Q: The target is an AMP-binding enzyme C-terminal domain-containing protein from Dehalobacter, possibly just one domain of it: MSGYAALPDSEILNGRELDGLIVNDKFVSYYQVESALYNYPKVFEAGVIVNSQDGESVILKVYLALEDSFSAKEEREQYCLKVEQYIRNSFSFKMPIRVLIREKLPMTRSGKILRSVLRDY

The starting design is a 90-residue minibinder: VSEEELRAAKRKFRNNLRLYLRYLYLRERIRLLAGQEEPPAEFEEEGEFDLEDMAILQMFAGADLAAYEAKLAYLRAMAERYEAEVARQQ

Computed backbone of the complex, before any changes:
């Protein structure tokens, strides 16, 4: 069993069973969705959770802090629709997706999203 | 080196830098706990380690940190090349 130990890499987390959900018999972590969102234009920070836990329909909530603000409400709404389409297509999500823009997200100093705060946010 | 590789390097750098910074934080928390020291006040805002934290700690256990830091430096340089190339095309 010779070989080098693999170096750490953020992509390794994409394969782990972290906090997330099952979509079409595939596990998708919130980390995977957040990582994809960092590639989308204007996204500064992203935090993903599910909204319903007590027998209600599952809604995927996507919180974004953006690099720039929108001056027009219509532009912000169109941006949110495009982000929703991007994520839905990237992960084949069928549940409702709600994209929410915030000035900043609840994070630790090390840059980790505080998901317990997001659930009450 | 393709343009696609340069573009991806910016994302890879950002994601791996955050991974490393989280690891360093978790390692310091563990060191403080093992020494029975009180953590700095800024550490008090975090709760217990979750599954992501444990996966990060496991991933870095026994890792060659110098090699990882070299990987970060490489990704940073590639991301900076991409930013410079984009700026020149405008």
């Amino acid at each position: 069993m010779s070989g080098y130990a693999a170096l750490p890499d953020s992509e390794i987390l994409n394969g782990r069973e972290l906090d997330g959900l099952i979509v079409n018999d595939k596990f998708v972590s919130y980390y995977q969705v957040e990582s994809a969102l960092y590639n989308y234009p204007k996204v500064f920070e992203a935090g993903v959770i599910v909204n319903s836990q007590d027998g209600e329909s599952v809604i995927l909530k996507v919180y974004l802090a953006l690099e720039d603000s929108f001056s027009a409400k219509e532009e912000r709404e169109q941006y949110c629709l495009k982000v929703e389409q991007y994520i839905r297509n990237s992960f084949s999500f069928k549940m409702p997706i709600r994209v929410l823009i915030r000035e900043k997200l609840p994070m630790t100093r090390s840059g980790k999203i505080l998901r317990s705060v997001l659930r009450d946010y | 080196v393709s343009e696609e590789e340069l573009r991806a390097a910016k994302r890879k750098f950002r994601n791996n830098l955050r991974l490393y910074l989280r690891y360093l934080y978790l390692r310091e928390r563990i060191r403080l706990l093992a020494g029975q020291e009180e953590p700095p006040a800024e550490f008090e805002e975090e709760g217990e380690f979750d599954l992501e934290d444990m996966a990060i700690l496991q991933m870095f256990a026994g890792a060659d940190l110098a090699a990882y830091e070299a990987k970060l430096a490489y990704l940073r340089a590639m991301a900076e090349r991409y930013e410079a190339e984009v700026a020149r095309q405008q």

How does it sit on the target?

A: Binder helix 1 sets Arg14 and Arg18 against target Tyr38, and Arg22 and Tyr25 against target Ser110. Helix 2 meets target Thr108 and Arg109, while binder Asp50 and Asp53 form salt bridges with target Lys112. Helices 3 and 4 lie along the target stretch from Leu7 to Leu18. All structures and binding changes here are computed by a model, not measured.

Q: Does mutating the binder with p.Arg18Val and p.Glu42Phe improve binding, or is it a liability?

A: It's a predicted liability. Binder Arg18 starts with a hydrogen bond to target Tyr38 and a salt bridge to Glu45, while binder Glu42 rests against target Arg109. Neither hydrophobic replacement offers such polar chemistry, which may be why the variant has no reliable placement. The start remains the working design.

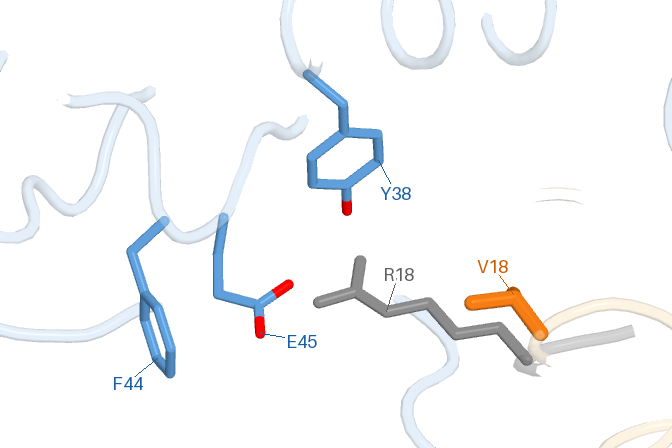
p.Arg18Val overlaid on the earlier pose, with the old side chain gray, the new one orange, and target Tyr38, Phe44 and Glu45 blue. Each close-up shows one of several predicted models, with close polar atoms joined by dashes; a bond that most other predictions lack is treated as absent in the text.

Q: Assume p.Gly35Asn and p.Gln36Gly are introduced. Is binding predicted to drop?

A: No, it's predicted to rise sharply, and both enter the working design. Neither position, at the end of helix 1, steadily touches the target before or after. Elsewhere, binder Arg14 gains a salt bridge with target Glu45, and binder Arg11 trades target Glu11 for Tyr38. Asparagine and glycine suit turns, so the effect may come indirectly through the helix exit.

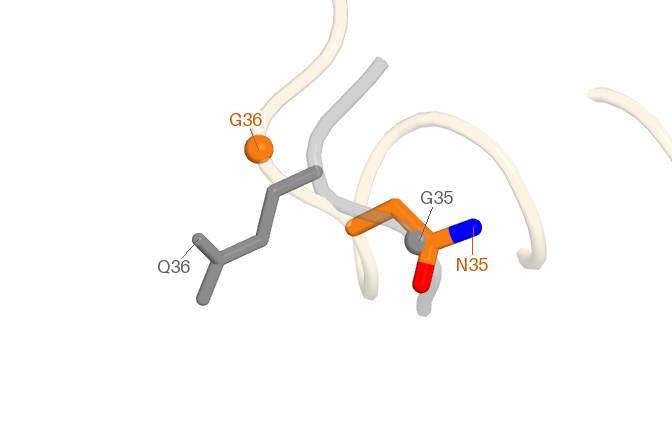
p.Gly35Asn and p.Gln36Gly, with no target residue near enough to draw.

Q: Does the variant with p.Glu48Gln and p.Glu52Gln hold on more tightly?

A: Seemingly not; its predicted grip loosens greatly, leaving its position uncertain. Binder loop residue Glu48 only grazes target Lys112, but Glu52 in helix 3 forms a salt bridge with target Arg115. Glutamine keeps the size without the charge, so lost attraction may contribute.

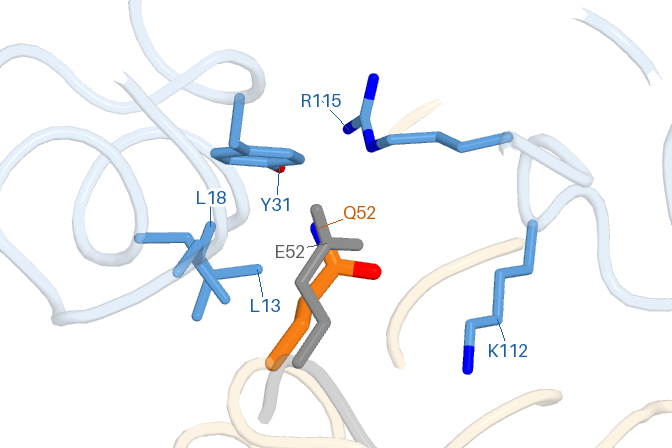
p.Glu52Gln beside target Leu18, Tyr31, Lys112 and Arg115.

Q: Assess whether p.Arg7Glu damages binding.

A: It does; modelled binding suffers badly, and no dependable pose emerges. Binder Arg7 in helix 1 merely brushes target Asn39, so its contacts don't explain the loss. The reversed charge may suit the acidic target surface poorly.

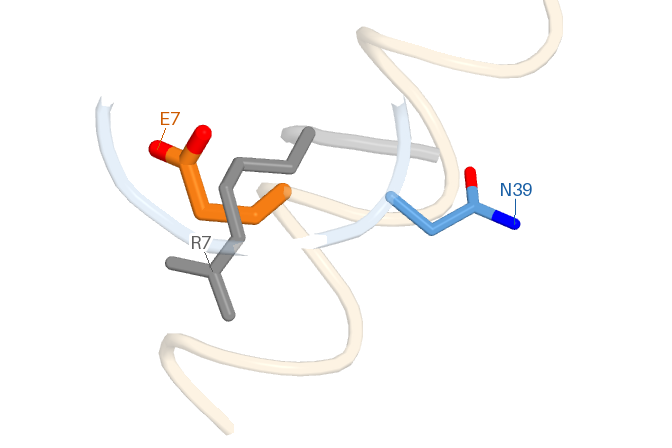
p.Arg7Glu beside target Asn39.

Q: Sort p.Arg14Tyr with p.Ala67Asn: stronger binder, weaker binder, or no change?

A: A much weaker binder, by prediction, with no settled placement. Binder Arg14 lies against target Tyr38 and Phe44, bonds to the Phe44 backbone and pairs with Glu45. Tyrosine cannot replace that salt bridge. In helix 4, asparagine also puts a polar group where binder Ala67 meets target Leu7, so either mutation could be responsible.

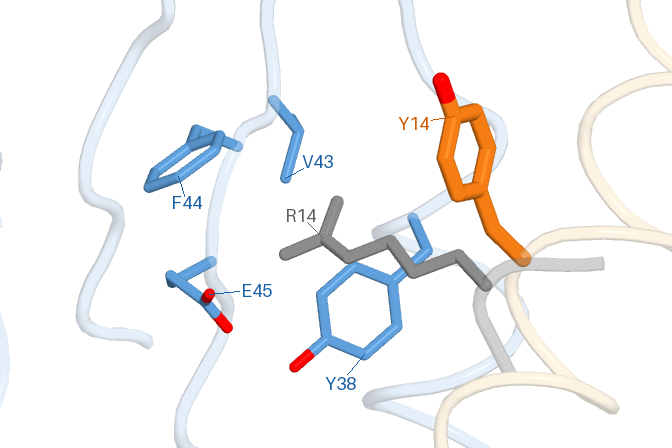
p.Arg14Tyr among target Tyr38, Val43, Phe44 and Glu45.

Q: How should p.Gln58Tyr with p.Met59Tyr rank against the working design?

A: Far below it in predicted binding. In helix 3, binder Gln58 hydrogen-bonds to target Arg16, and binder Met59 nestles against target Pro8, Ile12 and Leu13. Two bulky rings may not fit where flexible chains do, though the pose is too uncertain to tell.

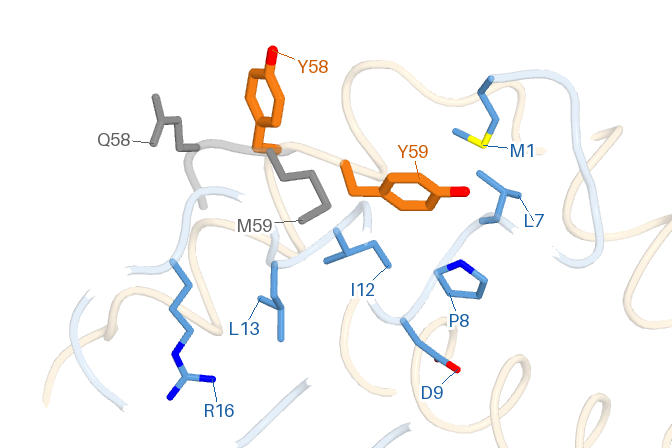
p.Gln58Tyr and p.Met59Tyr near target Pro8, Ile12, Leu13 and Arg16.

Q: Do p.Glu52Ile and p.Ala55Gln improve binding, or are they a liability?

A: They're a serious predicted liability, with no trustworthy pose. Isoleucine cannot keep binder Glu52's salt bridge to target Arg115. Glutamine adds polar bulk where binder Ala55 skims target Leu13, Arg16 and Leu18. This round cannot separate the two effects.

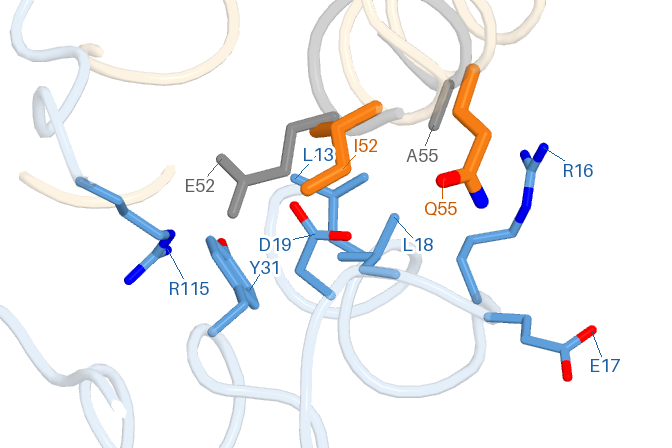
p.Glu52Ile and p.Ala55Gln overlaid on the earlier pose, near target Leu13, Arg16, Leu18 and Arg115.

Q: Assume p.Glu46Leu and p.Tyr68Phe are introduced. Is binding predicted to drop?

A: Yes, it's predicted to drop steeply. Binder Glu46 in helix 2 lightly touches target Leu114, and binder Tyr68 in helix 4 rests on target Pro8; neither replacement keeps a steady contact. The binder shifts, its Arg11 and Arg14 leaving target Tyr38 for Glu67. The removed polar groups may help position it.

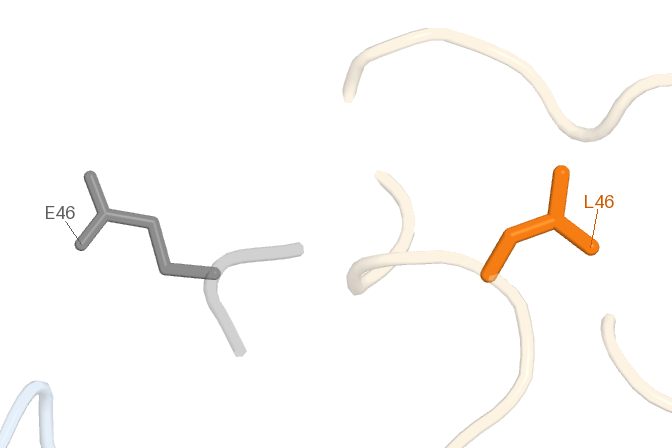
p.Glu46Leu with the old binder overlaid on the new pose and no target residue near enough to draw.

Q: Does the variant with p.Arg14Tyr and p.Glu45Gln hold on more tightly?

A: Seemingly not; its modelled grip is far looser and its placement unresolved. Binder Glu45 in helix 2 lies against target Thr108, while binder Arg14 again gives up the charge that pairs with the target's own Glu45. Two losses sharing p.Arg14Tyr cast suspicion on it, although neither isolates it.

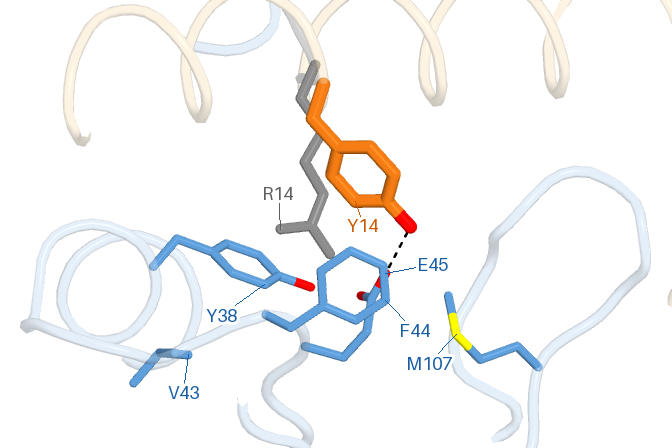
p.Arg14Tyr with target Tyr38, Phe44, Glu45 and Met107.

Q: Assess whether p.Met59Arg with p.Lys71His damages binding.

A: It does; predicted binding suffers heavily, and the variant cannot be placed with confidence. Arginine brings charge to binder Met59's hydrophobic contact with target Pro8, Ile12 and Leu13. Histidine, shorter and mostly neutral, probably cannot keep the salt bridge from binder Lys71 in helix 4 to target Asp9.

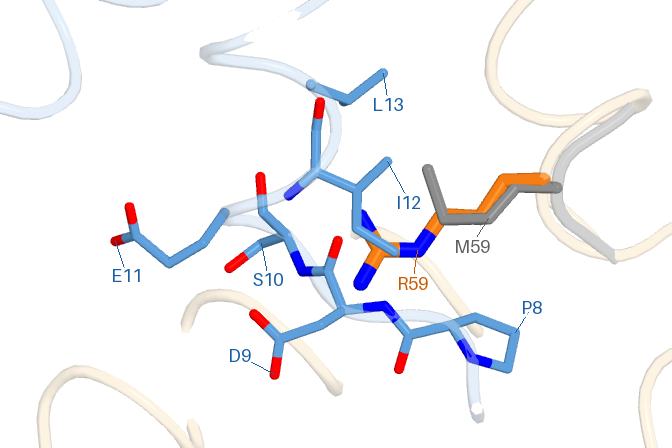
p.Met59Arg overlaid on the earlier pose, near target Pro8, Asp9, Ile12 and Leu13.

Q: Which bin takes p.Leu21Val: stronger binder, weaker binder, or no change?

A: Stronger binder, as computed, so it joins the working design. Binder Leu21 in helix 1 hardly reaches target Ser110, whereas valine sits against it. Binder Arg18 also gains contact with target Gly111, though binder Arg14 loses its packing against target Phe44. The smaller side chain may let the helix settle against the Ser110 loop.

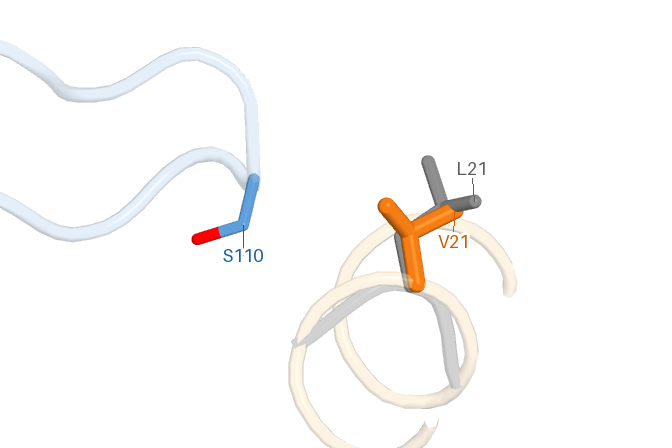
p.Leu21Val beside target Ser110.

Q: Where does p.Glu46Asp with p.Glu52Ile rank against that working design?

A: Far below it in the predictions, without a reliable pose. Binder Glu46 now hydrogen-bonds to target Thr108 and Ser110, and aspartate may be too short to do so. Binder Glu52 now makes only glancing contacts, but isoleucine there also features in an earlier loss, so the cause stays open.

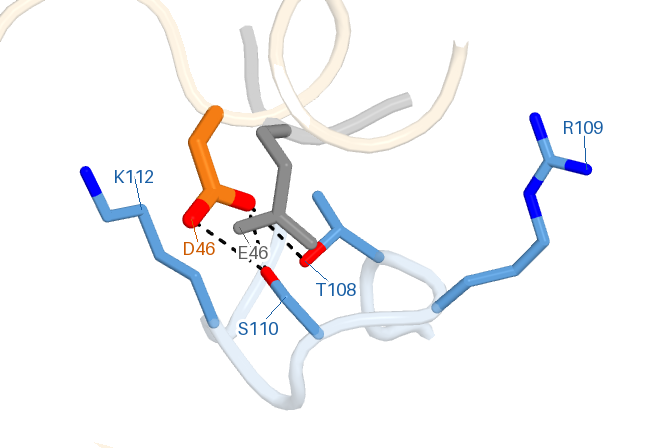
p.Glu46Asp with target Thr108, Arg109, Ser110 and Lys112.

Q: Do p.Arg22Thr and p.Glu52Phe improve binding, or are they a liability?

A: They're a large liability in the model. Binder Arg22 lies along target Ser110 and Lys112, whereas threonine bonds to the Ser110 backbone. Binder Phe52 gains packing with target Leu13, Tyr31 and Lys112. However, binder Arg18 loses target Gly111, and binder Glu48 loses its backbone bond to target Lys112. Disturbing that target loop may outweigh the added packing.

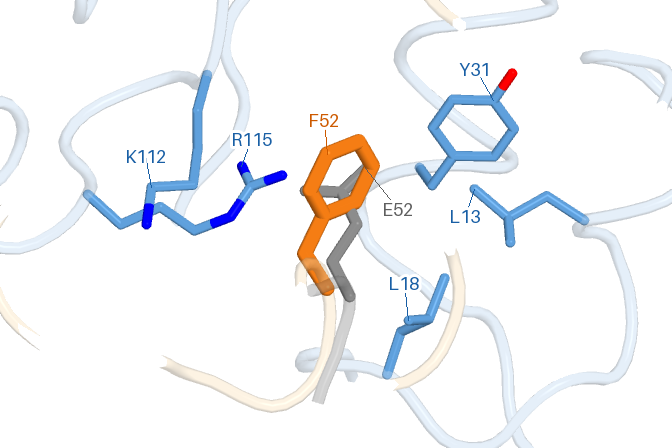
p.Glu52Phe among target Leu13, Tyr31, Lys112 and Arg115.

Q: Assume p.Arg11Gln is introduced. Is binding predicted to drop?

A: Yes, a large drop is predicted. Binder Arg11 in helix 1 hydrogen-bonds to target Asn39 and the Tyr38 backbone. Glutamine keeps only the packing against Tyr38, suggesting that arginine's reach or charge matters. New hydrogen bonds from binder Arg18 and Arg22 apparently don't compensate.

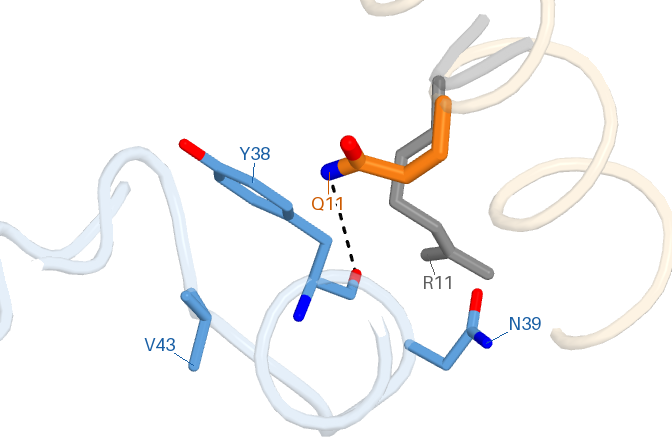
p.Arg11Gln near target Tyr38, Asn39 and Val43.

Q: Does the variant with p.Leu19His and p.Tyr25Arg hold on more tightly?

A: Seemingly not; its computed grip loosens. Binder Leu19 in helix 1 rests against target Pro8 and Asp9, whereas histidine bonds to target Tyr31. Binder position 25 touches target Ser110 either way. The pose shifts, costing binder Arg11 and Arg14 their bonds to the backbone of target Tyr38 and Phe44, which the new contacts may not repay.

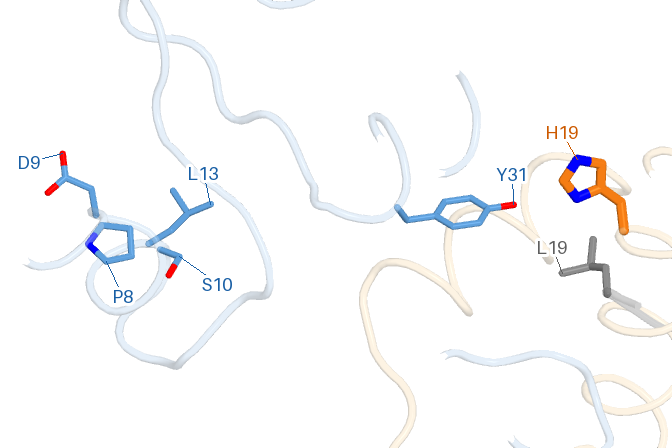
p.Leu19His with target Pro8, Asp9 and Tyr31.

Q: Assess whether p.Glu52Ser with p.Ala55Ile damages binding.

A: It doesn't; predicted binding improves, and both are carried forward. The old helix 3 residues only skim the target, while both new ones sit against target Tyr31. The binder shifts, its Arg7 pairing with target Asp68 and its Arg11 moving from target Tyr38 to Pro41. A small residue beside a branched hydrophobic one may fit the Tyr31 ring, but neither earns the credit alone.

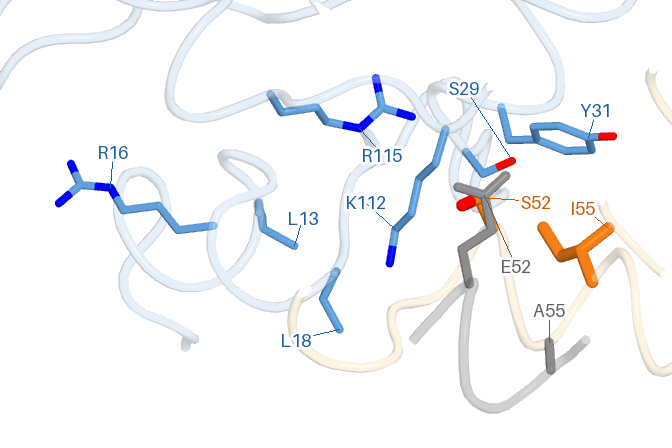
p.Glu52Ser and p.Ala55Ile near target Leu13, Leu18, Ser29 and Tyr31.

Q: Sort p.Arg22Ser with p.Leu51Met: stronger, weaker, or no change?

A: A weaker binder is predicted. Binder position 51 in helix 3 meets target Phe27 with either side chain. Binder Ser22, like threonine before it, bonds to the target Ser110 backbone but lacks arginine's packing against target Lys112. A long side chain may matter there despite the like charges, though neither round isolates it.

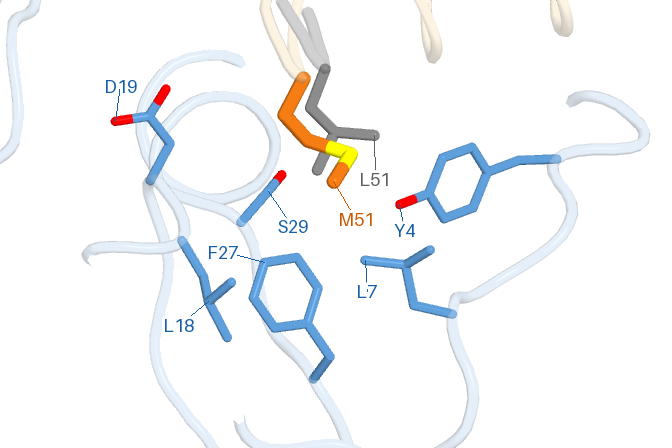
p.Leu51Met near target Leu18, Phe27 and Ser29.

Q: How should p.Tyr25Val with p.Phe43Asp rank against the working design?

A: About level in predicted binding, so neither is kept. Binder Val25 retains tyrosine's contact with target Ser110 but not Arg109. In helix 2, binder Phe43 has no steady contact, while aspartate brushes target Thr108 and Arg109. Salt bridges from binder Arg7 and Glu45 disappear, so the contacts don't readily explain the tie.

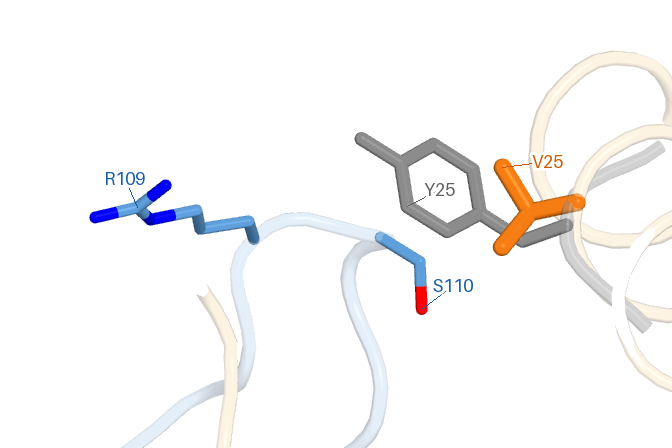
p.Tyr25Val beside target Arg109 and Ser110.

Q: Do p.Glu42Arg and p.Asp53Leu improve binding, or are they a liability?

A: They're a major predicted liability, leaving no convincing pose. Binder Glu42 pairs with target Arg109, and binder Asp53 with target Lys112. Reversing one charge and removing the other probably spoils the match to this basic loop.

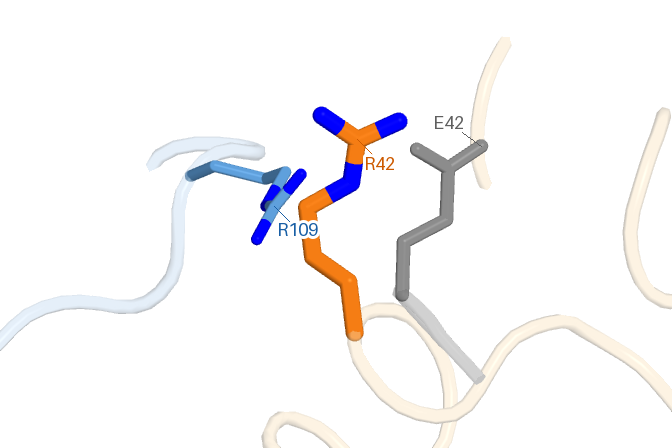
p.Glu42Arg overlaid on the earlier pose, beside target Arg109.

Q: Which design ranks highest overall?

A: The one carrying p.Leu21Val, p.Gly35Asn, p.Gln36Gly, p.Glu52Ser and p.Ala55Ile. It is predicted to bind far better than the start, with a confidently modelled interface. Its sequence is: VSEEELRAAKRKFRNNLRLYVRYLYLRERIRLLANGEEPPAEFEEEGEFDLSDMIILQMFAGADLAAYEAKLAYLRAMAERYEAEVARQQ

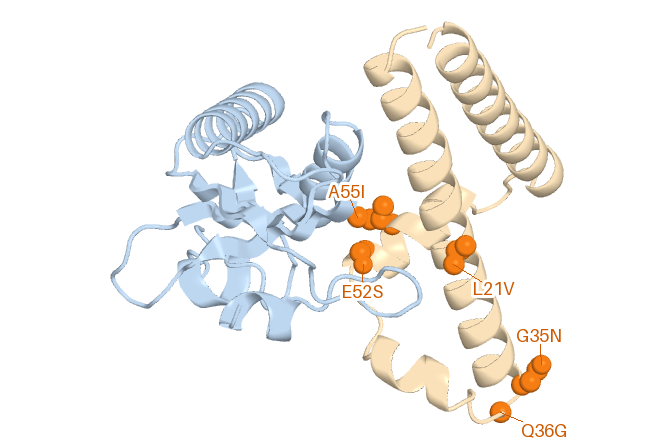
The final complex, with the target pale blue, the binder pale orange and side chains that differ from the start as orange spheres.

Q: What does this target want from a binder?

A: The predictions favor arginines along binder helix 1. Arg7 pairs with target Asp68, Arg11 and Arg14 with target Glu67, and Arg14 and Arg18 bond to the target backbone at Val43 and Phe44.

Around the target loop from Thr108 to Lys112, they favor acidic binder residues: Glu42 and Glu45 for target Arg109, Glu46 for target Thr108 and Ser110, and Asp50 and Asp53 for target Lys112. A compact Val21 and a long Arg22 on the binder complete that contact.

At target Tyr31, they favor a small binder Ser52 alongside hydrophobic Ile55, Ile56 and Met59. Away from the interface, they favor Asn35 and Gly36 ending binder helix 1.

They disfavor replacing those arginines, stripping the acids that face the basic loop, and placing bulky hydrophobics at binder position 52 or tyrosine or arginine at 59. Most of this rests on paired mutations; only binder positions 7, 11 and 21 are changed alone.